User: How can a nanobody cover a site that mixes greasy helix and strand surfaces with charged side chains and exposed loop backbone? The target is a DUF6416 domain-containing protein from Actinoallomurus.

Target sequence: MILTDDDPMWSRESGGHEGPDWGPDDRELAATQDQLPMGTYLIHKVLVDHPGQMLSVPELIELTGKRFKNAQAVAGTLQGYSAWCKQHDRILPFSWWAGRNGQPTQYAMKPRVAALFRDARNDG

Starting nanobody: QVQLVESGGGLVQPGRSLRLSCAASGYTLSNFDLAWYRQAPGKQRELVASIDTDGSTNYADSVKGRFTISRDNGKNTVYLQMNSLKPEDTAVYYCNVIPPAYWGQGTQVTVSS

Structure prediction before any mutation:
């Protein structure tokens, strides 16, 4: 499922987003994405390269070339965002939805946020 | 190999208190932002409370002033103190790291006369 920026699913995310969001004026901040830990950057790149696409943990593992063995490794790797987001006073740049009845967690980055990071990738 | 085990749920009367605990193995919880979520039957799982690695907390509006999240990094444990419980607090409660990747079984809280 691929979400547009205005999809009502964004208001239904499982929570954890409190604070300043990534906005169109954040290109210089977004360019610092190359300071993310290597494993975290691999997951970040997948989200940036699949704008609005809801991706499960198994899909993230596949799209990163099976670098992560399981959901626990993905969770540990995602913590690499924490220091970087706090340093720049921004929330996590993606949303998640808890699965139901054993369904895996899904993640997506809004197309506008993905575009911000994709465009900032070349600001070297 | 990594487990999050929620406990402390039960059946209580309105106005009473419960304290939930979440023990982790395979994680060192001091490295994670932590949260409690809850899910009532037929509803989407929702954030109840969160605590970051620096100790800053956030609460859903429906529980502000009644619930308190805390962490004990020495015991590798996160807690939810739930005071003044109401029937609408009835749900399965889950702890997790933020952002989550997998979920434990949760602990049932039922608030009923």
């Amino acid at each position: 499922m691929i979400l547009t920026d205005d999809d009502p699913m964004w208001s239904r995310e499982s929570g954890g987003h409190e604070g300043p969001d990534w906005g169109p004026d954040d290109r210089e901040l977004a360019a610092t994405q190359d300071q993310l830990p290597m494993g975290t950057y691999l997951i970040h790149k997948v989200l940036v390269d699949h704008p609005g696409q809801m991706l499960s943990v198994p899909e993230l593992i596949e799209l990163t070339g099976k670098r992560f063995k399981n959901a626990q490794a993905v969770a540990g790797t995602l913590q690499g965002y924490s220091a970087w987001c706090k340093q720049h006073d921004r929330i996590l740049p993606f949303s998640w939805w808890a699965g139901r009845n054993g369904q895996p967690t899904q993640y997506a980055m809004k197309p506008r946020v993905a575009a911000l990071f994709r465009d900032a990738r070349n600001d070297g | 190999q990594v487990q999050l085990v929620e406990s402390g749920g039960g059946l209580v009367q309105p106005g009473r208190s419960l304290r939930l605990s979440c023990a982790a193995s395979g994680y060192t919880l001091s490295n994670f932002d932590l949260a409690w979520y809850r899910q009532a039957p037929g509803k989407q799982r929702e954030l109840v409370a969160s605590i970051d690695t620096d100790g800053s907390t956030n609460y859903a509006d429906s529980v502000k002033g009644r619930f308190t999240i805390s962490r004990d990094n020495g015991k590798n444990t996160v807690y939810l103190q739930m005071n003044s419980l109401k029937p609408e607090d009835t749900a399965v409660y889950y702890c997790n790291v933020i952002p989550p990747a997998y979920w434990g079984q949760g602990t049932q809280v039922t608030v009923s006369s």

Reply: It has to bury the nonpolar patches while giving polar groups partners to replace water. All structures and binding outcomes here come from computation, not measurement. Each step makes swaps in the incumbent, the best binder so far. Numbering runs sequentially along each chain, not by an antibody scheme.

User: Is binding predicted to be better or worse with tyrosine in place of Phe32 and glycine in place of Asp33, both in CDR1?

Reply: Worse, so the starting design stays. Phe32 rests on the target's Gly76 and Gln79, while Asp33 hydrogen-bonds to Gln79 and Ser82 and forms a salt bridge with Lys86. The variant has no reliable pose. Losing the carboxylate may hurt, but the swaps cannot be judged separately.

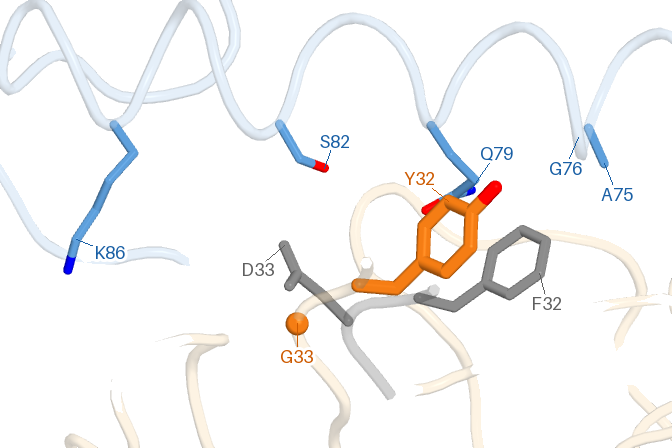
Tyrosine and glycine in place of Phe32 and Asp33, with old side chains gray, new ones orange and target residues, including Gln79 and Lys86, blue. In every panel, a dashed line is a polar contact in that particular model; the description keeps to bonds found in a majority of the models.

User: What about serine in place of Tyr102, in CDR3?

Reply: Predicted binding is similar, and the incumbent stays. Tyr102 lies against the target's Gln72, whereas serine only grazes Ala71, and the binder's Ala101 loses contact with Ala75. The ring seems to add little in this design.

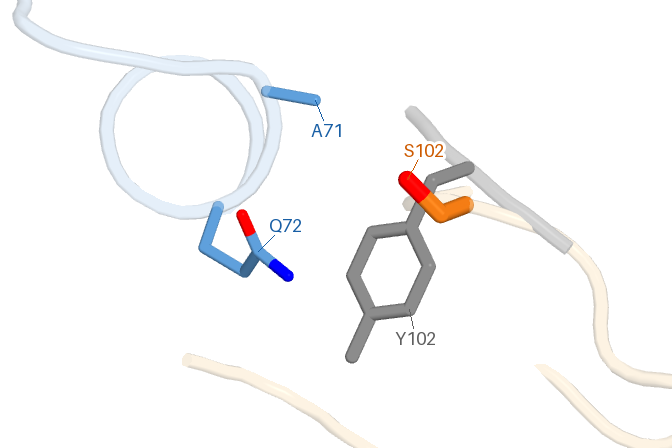
Serine in place of Tyr102, near target Ala71 and Gln72.

User: Is it bad news to put leucine in place of both Ile98 and Ala101, in CDR3?

Reply: No, predicted binding improves, and this becomes the incumbent. Leu98 keeps isoleucine's contact with the target's Trp96. Leu101 still covers Ala71 and Ala75 and adds a backbone hydrogen bond to Thr105. The binder's Phe32 now reaches Ala75, and its Tyr37 hydrogen-bonds to Trp96. Fuller nonpolar packing may help, though the gain belongs to the pair.

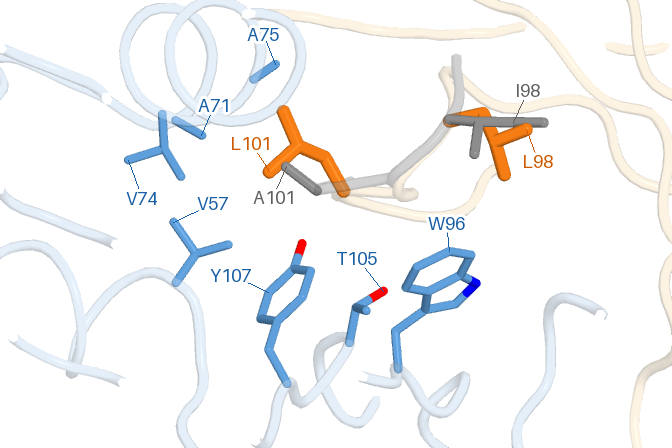
Leucines in place of Ile98 and Ala101, with target Ala71, Ala75, Trp96 and Thr105.

User: Is glutamate in place of Asp33, with aspartate in place of Tyr102, worth pursuing?

Reply: No, it is predicted to bind far worse. Asp33 hydrogen-bonds to the target's Gln79 and Ser82, and Tyr102 now sits on Ala71. No convincing pose survives. Glutamate may overreach its partners, or aspartate may put charge against a nonpolar surface.

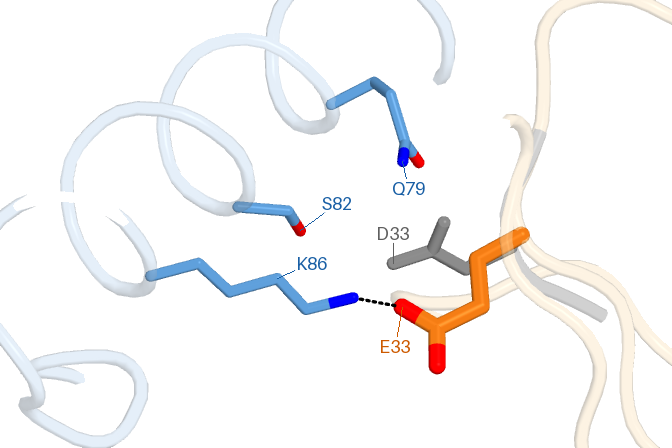
Glutamate in place of Asp33, near target Gln79, Ser82 and Lys86.

User: Would tyrosine in place of Asp54, in CDR2, disrupt binding?

Reply: Yes, severely, by prediction. In the incumbent, Asp54 forms a salt bridge with the target's Lys86. A bulky neutral ring cannot replace that charge pairing, which may be why the variant finds no dependable pose.

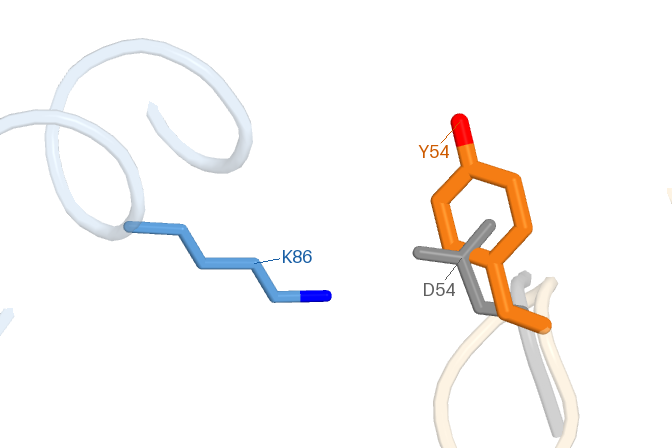
Tyrosine in place of Asp54, beside target Lys86.

User: I'm deciding whether to order glycine in place of Leu101. How does it compare with the incumbent?

Reply: Predicted binding drops sharply. Leu101 covers the target's Ala71 and Ala75 while its backbone bonds to Thr105. With glycine, the pose is uncertain. Removing the side chain probably both empties a nonpolar contact and loosens CDR3.

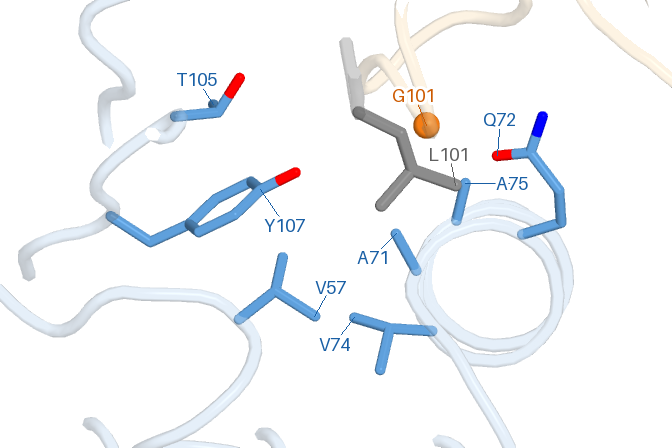
Glycine in place of Leu101, with target Ala71, Ala75 and Thr105.

User: Better or worse after phenylalanine in place of Asn31, in CDR1, and serine in place of Asp52, in CDR2?

Reply: Worse, the prediction says. Asn31 only brushes the target's Gln79, and phenylalanine likewise brushes Gln72. Asp52 forms a salt bridge with Lys86, while serine makes no lasting contact. The lost charge pair is the likelier cause, though neither swap is tried alone.

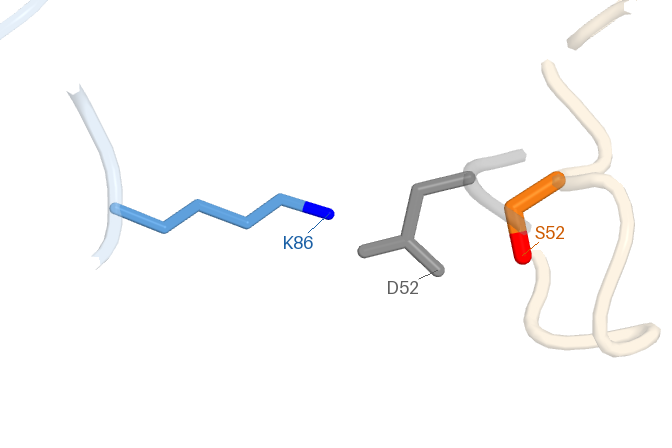
Serine in place of Asp52, near target Lys86.

User: Is tyrosine in place of Phe32, with alanine in place of Leu101, bad news?

Reply: Yes, predicted binding is much weaker. Tyr32 keeps the target's Gly76 and Gln79 but loses Ala75. Ala101 retains leucine's partners with a smaller side chain, and the binder's framework Leu47 loses its backbone bond to Ser14. Thinner packing around Ala75 may contribute, but these modest changes do not fully explain the drop.

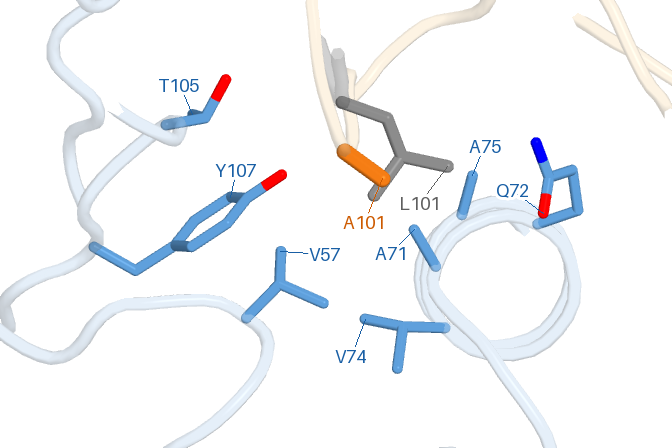
Alanine in place of Leu101, with target Ala71, Ala75 and Thr105.

User: Is arginine in place of Asn58, in CDR2, worth pursuing?

Reply: Yes, it is predicted to bind far better and becomes the incumbent. Asn58 lies against the target's Glu18, which arginine only skims. Elsewhere, the binder's Tyr27 gains Ala75, Leu101 pairs backbones with Thr105, and Asp33 trades its Ser82 bond for a Lys86 salt bridge. Positive charge near Glu18 is plausibly favorable, but no salt bridge appears there, so the size of the gain remains unexplained.

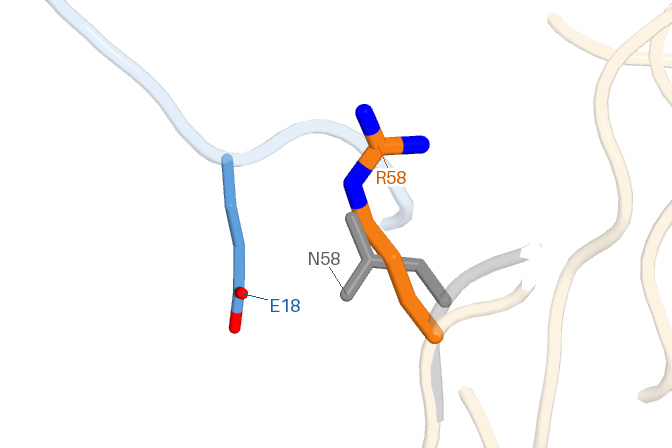
Arginine in place of Asn58, near target Glu18.

User: Would isoleucine in place of Phe32 disrupt binding?

Reply: No, it enhances predicted binding, giving a new incumbent. Phenylalanine presses on the target's Ala75, Gly76 and Gln79, while isoleucine lightly touches Gln72, Ala75 and Gln79. The binder's Val2 shifts from Gln72 to Ala71, Thr28 replaces Gly26 in a backbone bond to Gln72, and Pro100 settles against Thr105. A smaller residue may let its neighbors seat better.

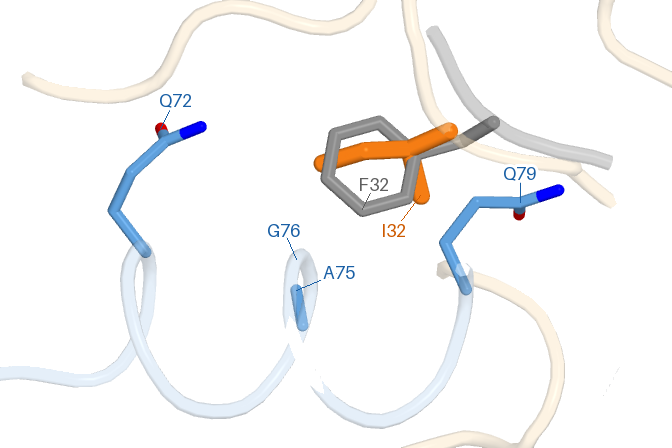
Isoleucine in place of Phe32, with target Gln72, Ala75, Gly76 and Gln79.

User: Should I order methionine in place of Pro100, in CDR3?

Reply: Predicted binding falls far below the incumbent's. Pro100 nestles against the target's Trp96 and Thr105, with backbone hydrogen bonds to Thr105 and Tyr107. Methionine yields no trustworthy pose. It is also nonpolar, so proline's compact shape and restraint of the backbone are probably what count.

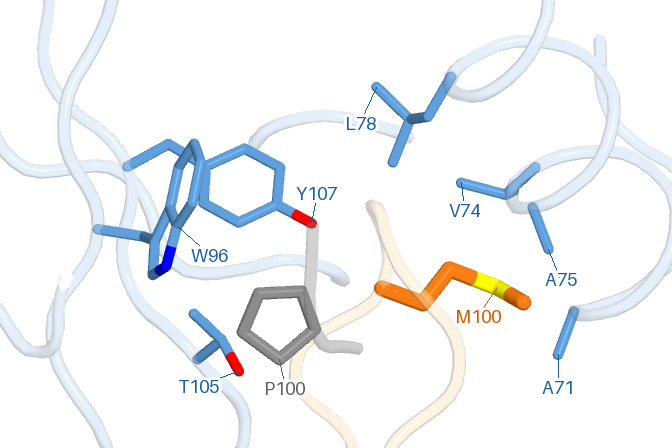
Methionine in place of Pro100, laid onto the earlier design's pose, with target Trp96, Thr105 and Tyr107.

User: Better or worse with asparagine in place of Tyr27, in CDR1?

Reply: Far worse, as modelled. Tyr27 leans on the target's Ala71 and Gln72, but asparagine holds no steady contact. The binder's Val2 leaves Ala71, and Thr28 and Asp33 lose hydrogen bonds to Gln72 and Gln79. New contacts from its Gln1, Val2 and Ile32 evidently do not compensate. The ring may brace CDR1 against the helix.

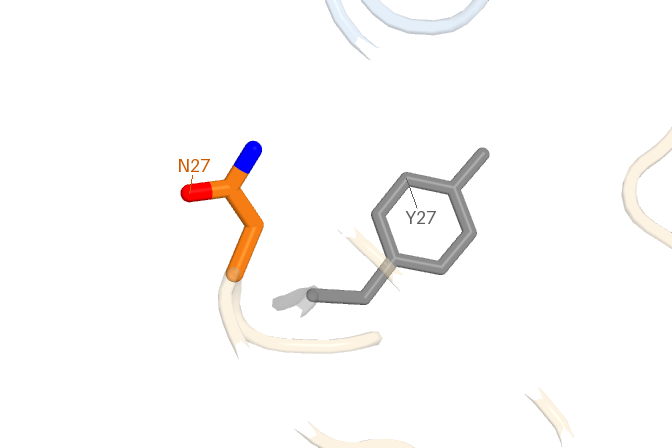
Asparagine in place of Tyr27, with the old binder laid onto the new pose and no target residue close enough to draw.

User: Is glycine in place of Leu98 bad news?

Reply: Yes, predicted binding suffers badly, and no clear pose emerges. Leu98 now makes only glancing contact with the target's Gly16, Gln79 and Trp96, which hardly explains the loss. A bulky side chain here, leucine or the original isoleucine, may support the shape of CDR3.

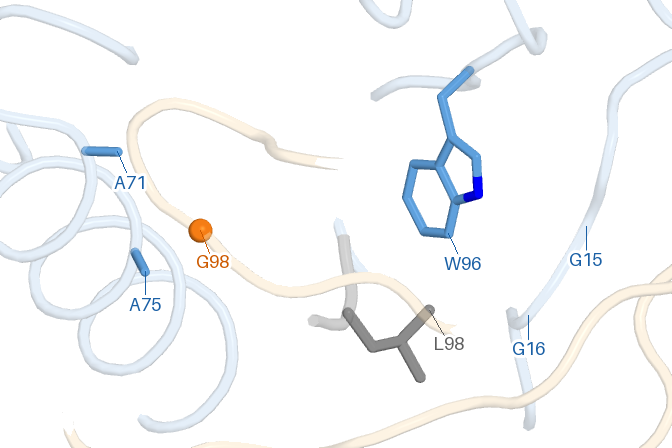
Glycine in place of Leu98, laid onto the earlier design's pose, with target Gly16 and Trp96.

User: Is tyrosine in place of Ile32, with glycine in place of Leu101, worth pursuing?

Reply: No, it is expected to bind far worse and has no settled pose. Ile32 touches the target lightly, whereas Leu101 now packs against Val57, Val74 and Ala75 and bonds to Thr105. Glycine here was already damaging alone, so it could account for the result, leaving tyrosine's share unknown.

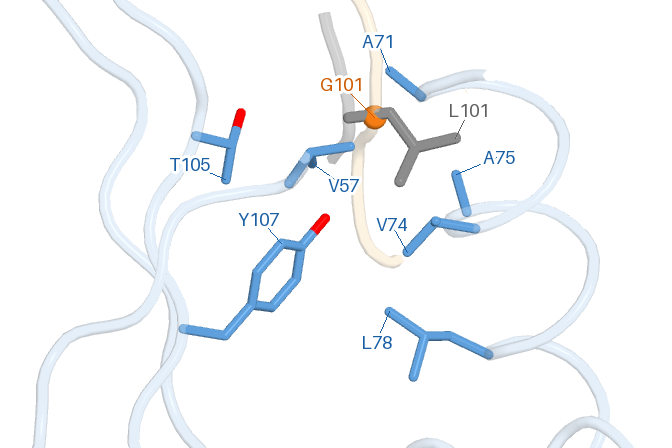
Glycine in place of Leu101, with target Val57, Val74, Ala75 and Thr105.

User: Would asparagine in place of Tyr102 disrupt binding?

Reply: Yes, the predicted loss is large, and the pose becomes unreliable. Tyr102 now spans the target's Val57, Pro58, Ala71 and Pro104, a nonpolar patch ill suited to a small amide. Serine was tolerated when the ring lay against Gln72, so the ring's value seems to depend on where the loop sits.

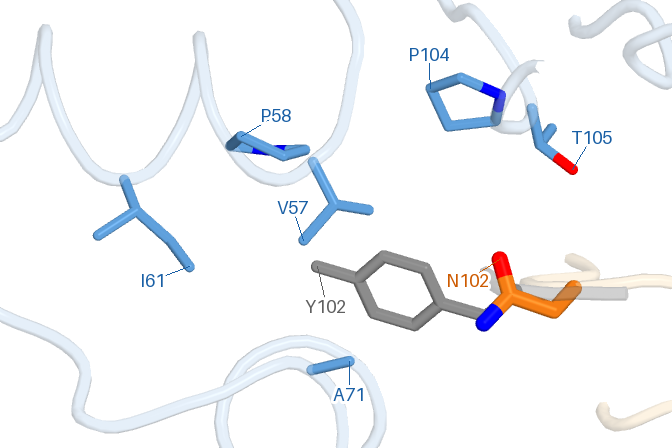
Asparagine in place of Tyr102, with target Val57, Pro58, Ala71 and Pro104.

User: Should I order aspartate in place of both Tyr27 and Asn31?

Reply: Predicted binding is far worse than the incumbent's. Asp27 hydrogen-bonds to the target's Gln72 but gives up tyrosine's contact with Ala71, and position 31 still just grazes Gln79. The binder's Val2, Thr28 and Pro100 lose contacts with Ala71, Gln72 and Thr105, respectively. This echoes asparagine at 27 and suggests a hydrogen bond cannot replace the ring, though Asp31 may contribute.

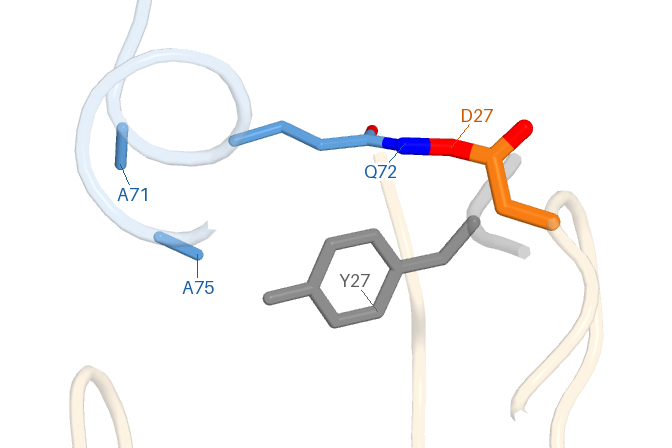
Aspartate in place of Tyr27, with target Ala71, Gln72 and Ala75.

User: Which design comes out best?

Reply: The one carrying Ile32, Arg58, Leu98 and Leu101. It is predicted to bind far better than the start, with a confidently modelled interface.

Its sequence: QVQLVESGGGLVQPGRSLRLSCAASGYTLSNIDLAWYRQAPGKQRELVASIDTDGSTRYADSVKGRFTISRDNGKNTVYLQMNSLKPEDTAVYYCNVLPPLYWGQGTQVTVSS

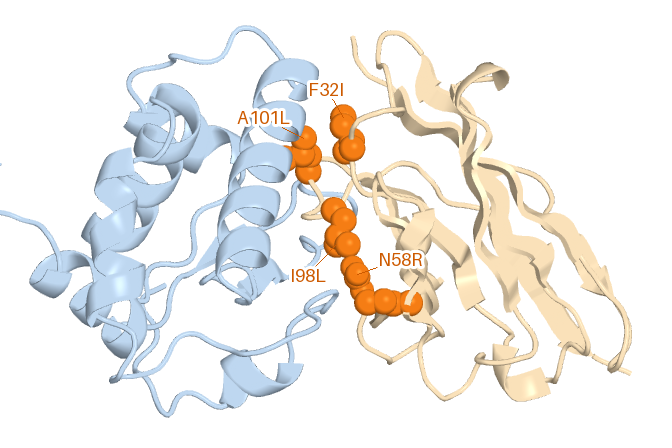
The final complex, target pale blue and binder pale orange, with side chains that differ from the start as orange spheres.

User: What does this target want from a binder?

Reply: The predictions favor a firm, nonpolar CDR3. Pro99 sits on the target's Leu78, Leu92, Phe94 and Trp96, although it is never varied. Pro100 and Leu101 combine packing with backbone bonds to Thr105, Tyr102 covers the patch around Val57 and Pro58, and Leu98 probably supports the loop. In CDR1, they favor a ring at 27 and isoleucine over phenylalanine at 32.

Around that core, they favor aspartates at 33 and 52 facing the target's Lys86, and arginine at 58 near Glu18. Asp54 also seems worth keeping, though its salt bridge is absent from the final model. The binder's framework Tyr37, Leu47 and Trp103 add hydrogen bonds that no step tests directly.

They weigh against glycine at 98 or 101, methionine at 100, removing those acidic side chains, and small polar residues at 27 or, once its ring is seated, at 102.